# HPt domain-containing protein: nanobody variant notes

The target is an HPt domain-containing protein from *Fundidesulfovibrio magnetotacticus*; the sequence used may be only one domain of it.

Target sequence: MRERFRVAFGLPEESVDHLVATSRKAVAQGLARLAASCATGDRAALSHWSHSLKGSLLNAGLDDEALRARRIEELAASAPMDVLAGRVAILSLGLAAFLDGS

Starting nanobody sequence: EVQLVESGGGLVQPGGSLRLSCAASGRTFSNLAMAWFRQAPGQEREFVAGISWSGGSTLYADSVRGRFTNSRDNSKNTLYLQMNSLRAEDTAVYYCAATHPYIQHSLRNEDVYLYWGQGTLVTVSS

Predicted structure:
């Protein structure tokens, strides 16, 4: 992610640090809302927050994780809730290093 | 939809002990991951201790490991922080925080927590 911002935009290191922190915060908050939507069984919220998180993940250059979020979005209206919860848990695991700052 | 209320803060001498409580209320509190954060004046808020909804997985900041014990009593909807061997640098406002169970590996990151208490002040001073 750092190199994506630095290479694509030619930004100074201080500006890259801010963009990385902003991206990490957006992804963490989006994941928290997605997990809440799953825990409450709210399929409209599941669709909304999976779509929002997909956008945040694409902006952060986390393309594989964005595909996982897209799959949750596609399934939000129809899949069993336990399947959706499993997919959210897998997405959360895959984001752990990014959210931990590594 | 989840409310958290901290209590148990106060003034204590170095080397002393204090126990913080966080009472949780709401429809889904029993399946929440929970944590303590603290913020000293002029500092960023920092992770102190985290605990899974089952109480089986507990994480500690290095600065408190061995001195603080995080535990929960689901029958009372309460999270506890037992603080022993207190030091001046432990002086801070302590916050209780909670989030949903599917976030298992990011419990140190404050931004995954959706529900926050108002904080309770702990002052360690001679």

The structures and the outcomes below were all computed, not measured, so every statement about binding is a prediction.

## Serine in place of Tyr102, lysine in place of Leu114

This variant put serine in place of Tyr102 and lysine in place of Leu114, both in the binder's third hypervariable loop, CDR3 (numbering runs sequentially along each chain). It was predicted to bind the target far less tightly than the template, the best design so far, which here was the starting nanobody. In the template, Tyr102 lay against the target's Ala35, Cys38, Ala39, Ala85 and Val88, and its backbone hydrogen-bonded to the target's Ser92. Leu114 covered the target's Ala32 and Arg33. Neither new residue could be placed reliably. Both edits swapped a large or greasy side chain for a polar one on a mostly apolar surface, a likely reason for the drop, though the pair can't be separated here. The template was unchanged.

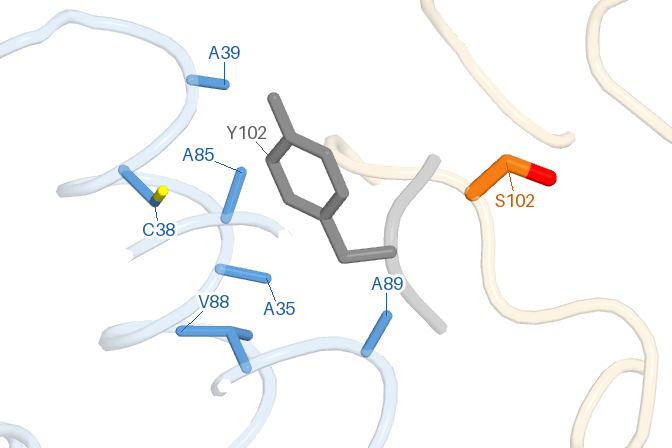
Serine in place of Tyr102, laid onto the earlier design's pose, with target residues Ala35, Cys38, Ala39, Ala85, Val88 and Ala89; old side chain gray, new one orange, target blue. Only one of the repeated predictions is pictured each time, with dashes for its possible hydrogen bonds; the text follows the consensus of the predictions, so the two can differ.

## Asparagine in place of His105

This variant put asparagine in place of His105, further along CDR3. It was flagged as a possible gain in predicted affinity and became the new template. His105 had rested on the target's Leu93. Asn105 made only light contact with the target's Leu93, Ala96 and Asp100, and the binder's Tyr102 gave up its contact with the target's Val88. On contacts alone the edit looks like a small loss, so they don't explain the predicted gain.

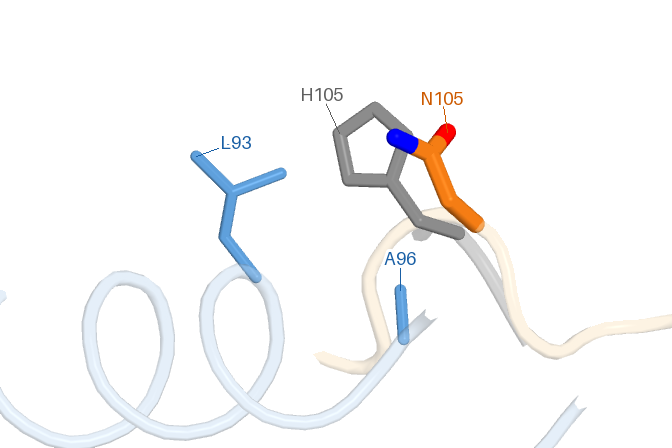
Asparagine in place of His105, with target residues Leu93 and Ala96.

## Isoleucine in place of Gln104, tyrosine in place of Asp111

This variant made two CDR3 edits, isoleucine in place of Gln104 and tyrosine in place of Asp111. In summary, it was a predicted improvement, and both edits were carried forward. Gln104 had only grazed the target's Ser92 and Ala96. Ile104 settled against the target's Ala89 and Leu93, and its backbone hydrogen-bonded to Ser92, a bond that Tyr102's backbone gave up. At 111, the contact with the target's Lys25 was kept, now through an aromatic ring instead of an acid. The clearest new contact was Ile104's, which suits an apolar patch, but the edits arrived together and the gain can't be assigned to either.

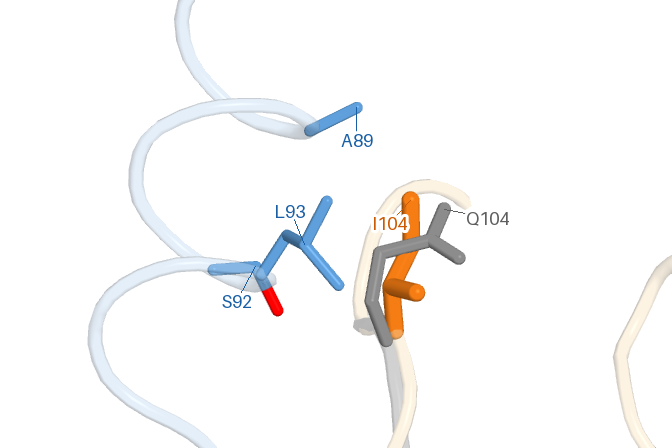
Isoleucine in place of Gln104, with target residues Ala89, Ser92 and Leu93.

## Isoleucine in place of Tyr102, glycine in place of Asn109

This variant put isoleucine in place of Tyr102 and glycine in place of Asn109, both in CDR3. It was predicted to bind the target far less tightly than the template, which stayed as it was. Tyr102 now lay against the target's Cys38, Ala39, Ala85 and Ala89, while Asn109's side chain hydrogen-bonded to the backbone of the target's Leu99. The model found no dependable position for either replacement. Isoleucine is apolar but smaller than tyrosine and has no ring, and glycine has no side chain to make the bond to Leu99. Either loss could matter, and the variant doesn't say which did.

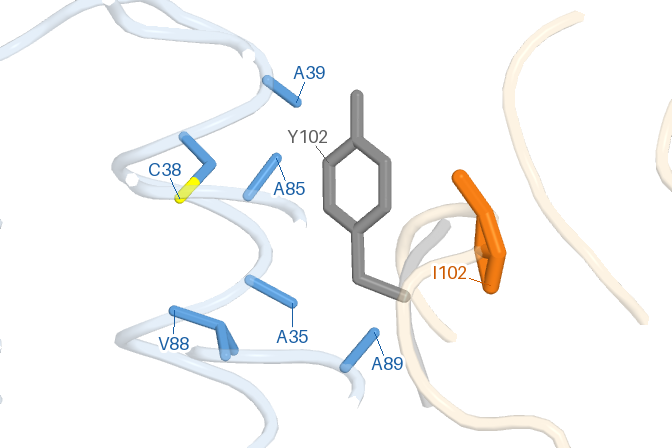
Isoleucine in place of Tyr102, with target residues Ala35, Cys38, Ala39, Ala85, Val88 and Ala89.

## Arginine in place of Asn105, leucine in place of Val112

This variant put arginine in place of Asn105 and leucine in place of Val112, again in CDR3. It was flagged as a possible loss of predicted affinity, and the template was kept. Arg105 rested on the target's Leu93, where Asn105 had made only light contact. Leu112 held Val112's contact with the target's Ala28 and added Leu31 and Leu99. Meanwhile the binder's Ile104 lost its contact with Leu93. Arginine may have displaced Ile104 from that leucine, trading an apolar contact for a charged neighbor, but Leu112's share in the result is unknown.

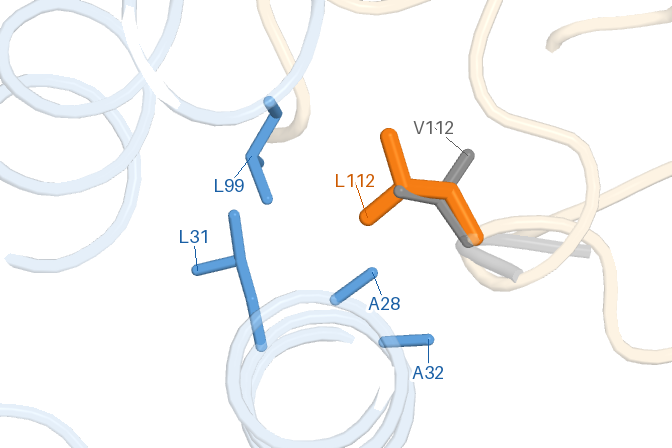
Leucine in place of Val112, with target residues Ala28, Leu31, Ala32 and Leu99.

## Glycine in place of Phe29, asparagine in place of Leu114

This variant paired glycine in place of Phe29, in the first hypervariable loop (CDR1), with asparagine in place of Leu114 in CDR3. In summary, it was a large predicted setback, and the template remained. Phe29 had no steady contact with the target, whereas Leu114 lay against the target's Ala32 and Arg33. Neither new residue had a trustworthy placement. Losing an apolar side chain at 114 is the more visible change at the interface, but the glycine may also have affected the shape of CDR1, so the cause stays open.

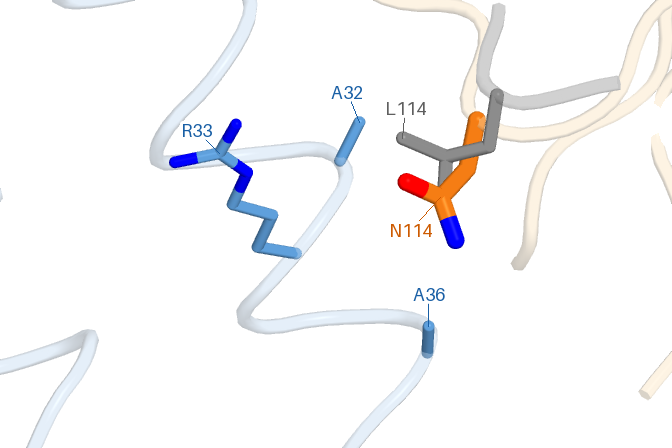
Asparagine in place of Leu114, with target residues Ala32, Arg33 and Ala36.

## Phenylalanine in place of Leu114

This variant put phenylalanine in place of Leu114 and changed nothing else. It was predicted to bind the target far less tightly than the template, which was kept. Leu114 touched the target's Ala32 and Arg33; no reliable placement emerged for Phe114. Because phenylalanine is also apolar, greasiness alone evidently wasn't enough in the model. Its bulkier ring may not fit where leucine did.

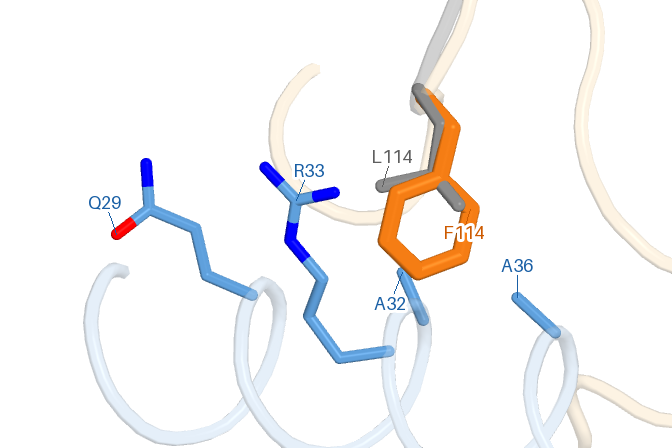
Phenylalanine in place of Leu114, laid onto the earlier design's pose, with target residues Gln29, Ala32, Arg33 and Ala36.

## Leucine in place of Tyr102, serine in place of Ile103

This variant changed two neighbors in CDR3, with leucine in place of Tyr102 and serine in place of Ile103. It was flagged as a possible large loss of predicted affinity, and the template stood. Tyr102 had covered the target's Cys38, Ala39, Ala85 and Ala89, and Ile103 had covered Ala32 and Ala35. In the variant the whole pose shifted. Leu102 moved to the target's Leu31 and Ala35, and Ser103 sat by Leu93 with a backbone hydrogen bond to Ser92. Ile104 lost its contacts with Ala89 and Leu93 and its own bond to Ser92. The two smaller side chains probably anchored the loop less well, though their effects can't be split here.

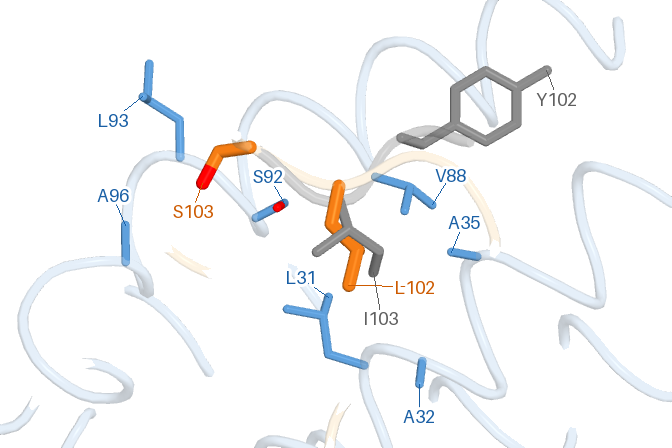
Leucine in place of Tyr102 and serine in place of Ile103, with target residues Leu31, Ala32, Ala35, Val88, Ser92, Leu93 and Ala96.

## Asparagine in place of Tyr102

This variant put asparagine in place of Tyr102 as its only edit. In summary, it was a large predicted setback, so the template did not change. Tyrosine's contacts with the target's Cys38, Ala39, Ala85 and Ala89 all disappeared, and what remained was a backbone hydrogen bond from Asn102 to the target's Ser92. Asparagine is small and polar, so it probably could not replace the broad contact of the tyrosine ring. The backbone bond did not make up for that in the prediction.

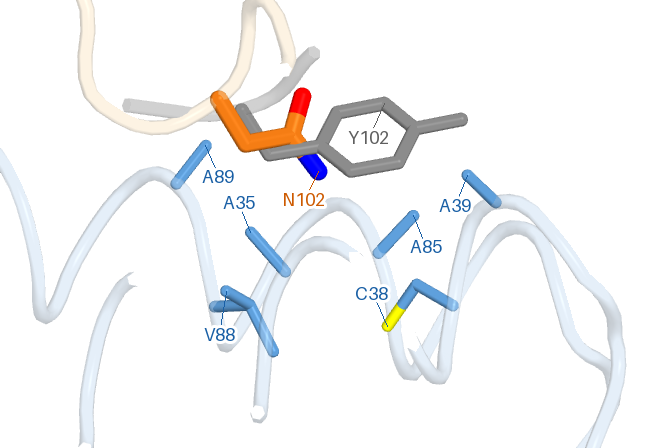
Asparagine in place of Tyr102, with target residues Ala35, Cys38, Ala39, Ala85, Val88 and Ala89.

## Serine in place of Ile103

This variant put serine in place of Ile103 alone. It was predicted to bind the target far less tightly than the template, which was retained. Ile103 sat against the target's Ala32 and Ala35, and the model gave Ser103 no settled position. Serine is smaller and polar, so it likely gave up the apolar contact that isoleucine made with the two alanines.

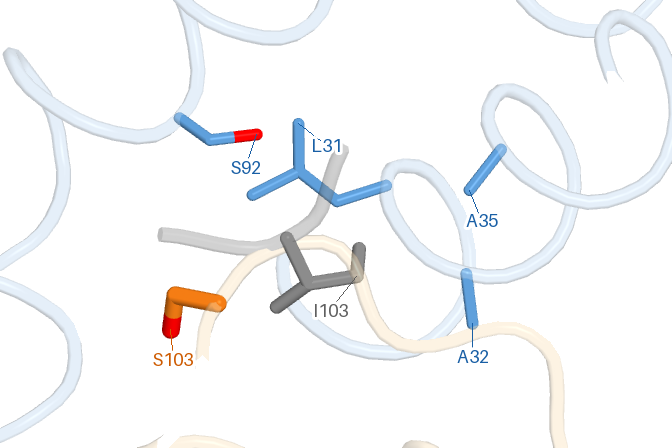
Serine in place of Ile103, with target residues Leu31, Ala32, Ala35 and Ser92.

## Phenylalanine in place of Ile103, leucine in place of Ile104

This variant put phenylalanine in place of Ile103 and leucine in place of Ile104. It was flagged as a possible large loss of predicted affinity, and the template stayed in place. Ile103 contacted the target's Ala32 and Ala35. Ile104 contacted Ala89 and Leu93 and hydrogen-bonded to Ser92 through its backbone. Neither replacement was placed with any certainty. Both are apolar, so loss of greasiness isn't the explanation; a change in size or shape may be, at one position or both.

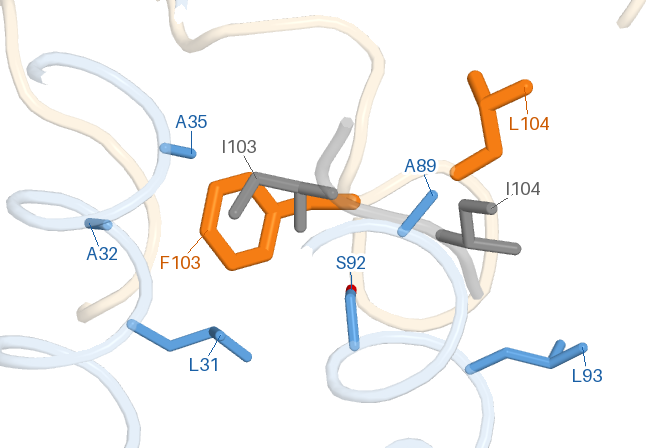
Phenylalanine in place of Ile103 and leucine in place of Ile104, with target residues Leu31, Ala32, Ala35, Ala89, Ser92 and Leu93.

## Leucine in place of Tyr111

This variant put leucine in place of Tyr111. In summary, it was a predicted setback, and the template kept its tyrosine. Leu111 held the contact with the target's Lys25 and added one with Ala28, while the binder's Ser106 lost its contact with the target's Leu99. Tyrosine's aromatic ring may suit the positively charged lysine better than a plain apolar chain does, even though leucine touched more residues.

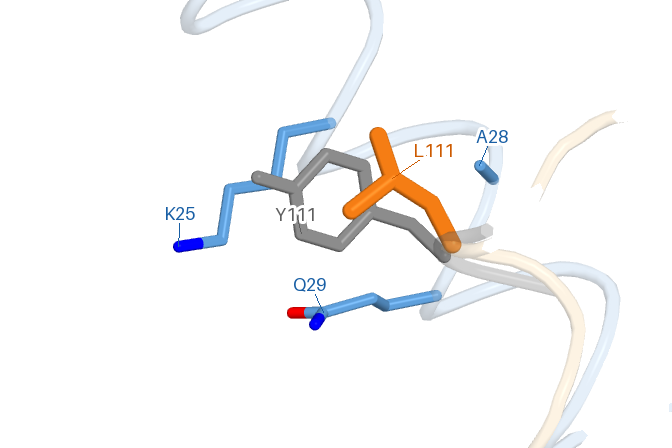
Leucine in place of Tyr111, with target residues Lys25, Ala28 and Gln29.

## Glutamine in place of Asn105, leucine in place of Val112

This variant put glutamine in place of Asn105 and leucine in place of Val112. It was predicted to bind the target less tightly than the template, which was not replaced. Gln105 gained a hydrogen bond to the target's Ser92 and fuller contact with Ser92, Leu93 and Ala96. Leu112 reached Leu31 and Leu99 as well as Ala28. Tyr102 also gained contact with Ala35 and a backbone bond to Ser92, but Ile104 lost both its own bond there and its contact with Ala89. The tally of contacts therefore doesn't account for the result, and neither edit can be singled out.

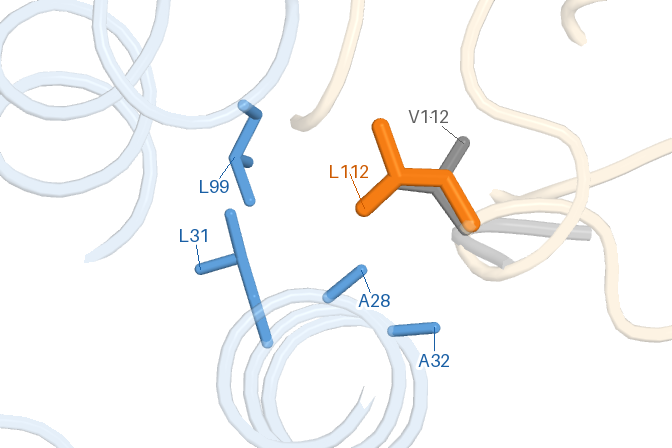
Leucine in place of Val112, with target residues Ala28, Leu31, Ala32 and Leu99.

## Aspartate in place of Pro101

This variant put aspartate in place of Pro101, at the near end of the CDR3 contact region. It was flagged as a possible large loss of predicted affinity, and the template was left alone. Pro101 made only slight contact with the target's Ala35 and Ala39, and Asp101 had no dependable placement. Aspartate brings a negative charge close to apolar alanines, and it lacks proline's rigidity. Either could have contributed.

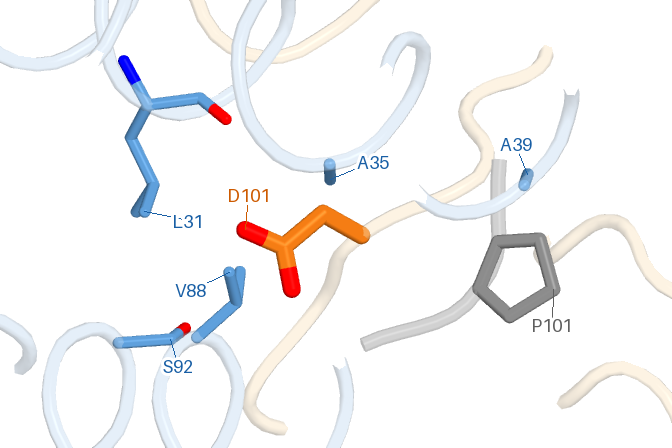
Aspartate in place of Pro101, laid onto the earlier design's pose, with target residues Leu31, Ala35, Ala39, Val88 and Ser92.

## Alanine in place of Pro101, phenylalanine in place of Ile104

This variant put alanine in place of Pro101 and phenylalanine in place of Ile104. In summary, it was a large predicted setback, with the template unchanged. Pro101 had touched the target's Ala35 and Ala39 lightly, while Ile104 met Ala89 and Leu93 and bonded to Ser92 through its backbone. Neither new residue was positioned reliably. Phenylalanine may be too bulky for isoleucine's place, but the loss of proline is an equally open explanation.

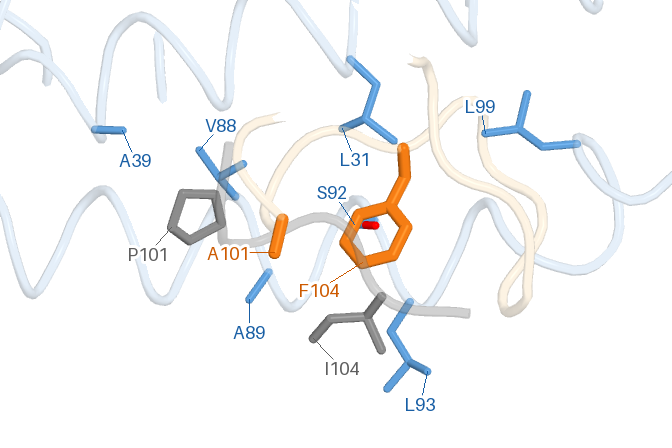
Alanine in place of Pro101 and phenylalanine in place of Ile104, laid onto the earlier design's pose, with target residues Leu31, Ala39, Val88, Ala89, Ser92, Leu93 and Leu99.

## Threonine in place of Ile103

This variant put threonine in place of Ile103. It was predicted to bind the target far less tightly than the template, which carried on. Isoleucine's contacts with the target's Ala32 and Ala35 had no reliable counterpart in the variant. Threonine is branched like isoleucine but shorter, and it carries a hydroxyl, so the likely cost is lost apolar contact with the alanines.

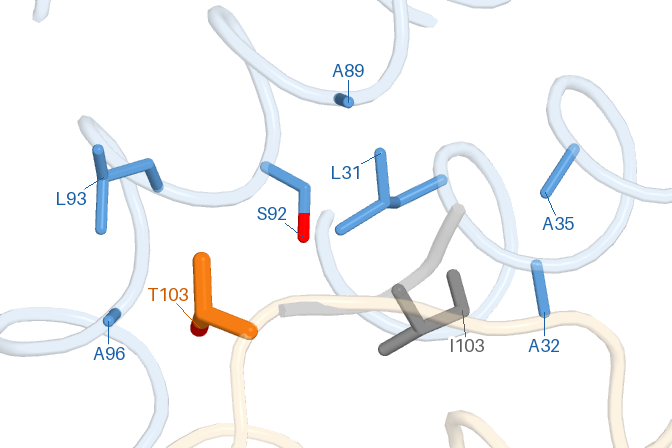
Threonine in place of Ile103, laid onto the earlier design's pose, with target residues Leu31, Ala32, Ala35, Ala89, Ser92, Leu93 and Ala96.

## Glutamate in place of Tyr102

This variant put glutamate in place of Tyr102. It was flagged as a possible large loss of predicted affinity, and the template held. Glu102 touched the target's Val88 and Ala89 and hydrogen-bonded to Ser92 through its backbone, but tyrosine's contacts with Cys38, Ala39 and Ala85 were gone. Ile104 lost its contact with Ala89 and its bond to Ser92. A negative charge is probably a poor match for this apolar surface.

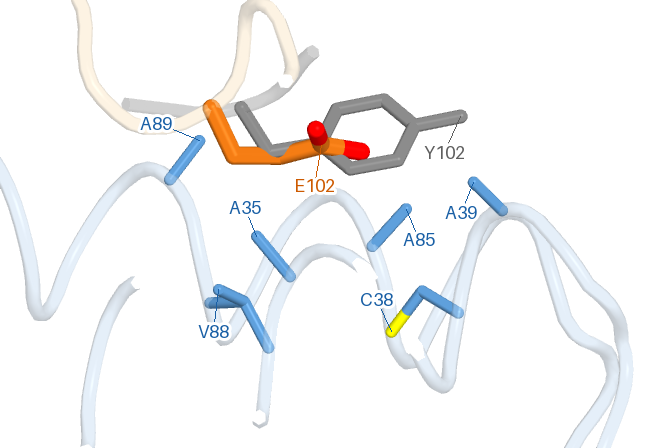
Glutamate in place of Tyr102, with target residues Ala35, Cys38, Ala39, Ala85, Val88 and Ala89.

## Phenylalanine in place of Ile103

This variant put phenylalanine in place of Ile103 by itself. In summary, it was a large predicted setback, and the template was kept. Ile103's contacts were with the target's Ala32 and Ala35, and no firm position was found for Phe103. The larger ring may not fit there. The result also shows that this edit was enough to bring a large predicted loss without leucine at 104.

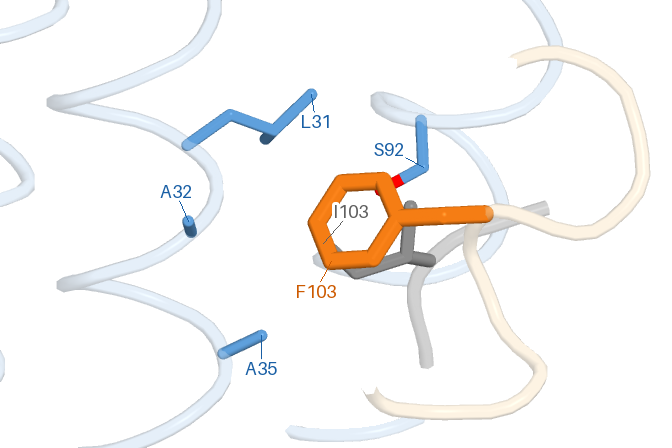
Phenylalanine in place of Ile103, with target residues Leu31, Ala32, Ala35 and Ser92.

## Glutamine in place of Tyr111, glutamate in place of Leu114

This variant put glutamine in place of Tyr111 and glutamate in place of Leu114. It was predicted to bind the target far less tightly than the template. Tyr111 had contacted the target's Lys25, and Leu114 had contacted Ala32 and Arg33. Neither replacement was placed reliably. Glutamate might have been expected to attract Arg33, but any such benefit did not rescue the pair; the loss of two large side chains that suited the site is a plausible reason.

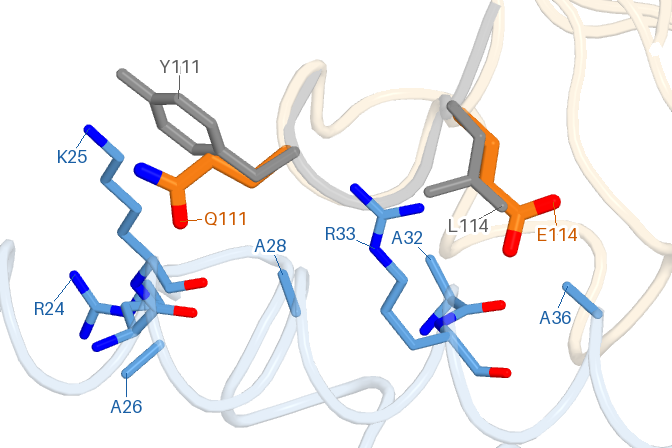
Glutamine in place of Tyr111 and glutamate in place of Leu114, laid onto the earlier design's pose, with target residues Arg24, Lys25, Ala26, Ala28, Ala32, Arg33 and Ala36.

## Best design

The best design overall was the template with isoleucine at 104, asparagine at 105 and tyrosine at 111. It was predicted to bind better than the starting nanobody.

Final nanobody sequence: EVQLVESGGGLVQPGGSLRLSCAASGRTFSNLAMAWFRQAPGQEREFVAGISWSGGSTLYADSVRGRFTNSRDNSKNTLYLQMNSLRAEDTAVYYCAATHPYIINSLRNEYVYLYWGQGTLVTVSS

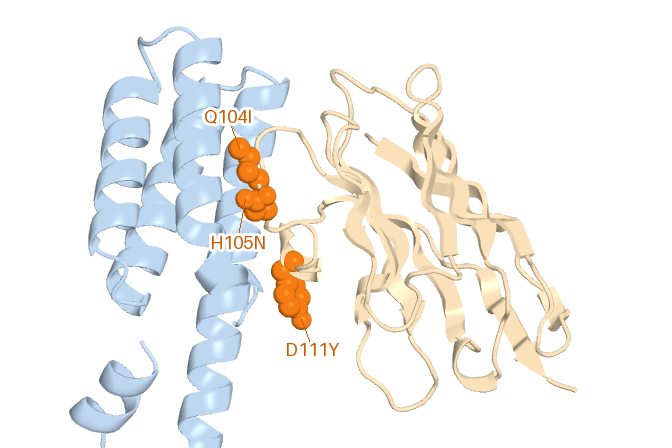
The whole final complex, target pale blue and binder pale orange, with the side chains that differ from the start as orange spheres.

## What this target wants from a binder

The predictions favor a CDR3 that lays apolar side chains of the right size across the target's alanine-rich helices. Position 102 wants tyrosine, against the target's Cys38, Ala39, Ala85 and Ala89. Asparagine and glutamate were each much worse there on their own, and serine, isoleucine and leucine were much worse in pairs. Position 103 wants isoleucine against Ala32 and Ala35: serine, threonine and phenylalanine each brought a large predicted loss alone, so both polar and oversized side chains are best avoided.

Position 114 favors leucine beside Ala32 and Arg33. Phenylalanine alone was much worse, and lysine, asparagine and glutamate were much worse in company. At 104, isoleucine suits Ala89 and Leu93, with its backbone bonding to Ser92, although its gain came together with tyrosine at 111. Leucine and phenylalanine at 104 were only tried alongside other edits. At 111, tyrosine beside Lys25 was predicted to be better than leucine.

Other lessons are softer. Asparagine at 105 beat histidine for no visible reason, and arginine and glutamine there were tested only with leucine at 112, so valine at 112 is simply the safer choice. Asn109's side-chain bond to Leu99's backbone looks worth keeping, but its loss was never tested alone. Proline at 101 should not become aspartate. Above all, added contacts did not guarantee a better prediction: several variants gained some while disturbing Ile104 or another neighbor, and ranked lower.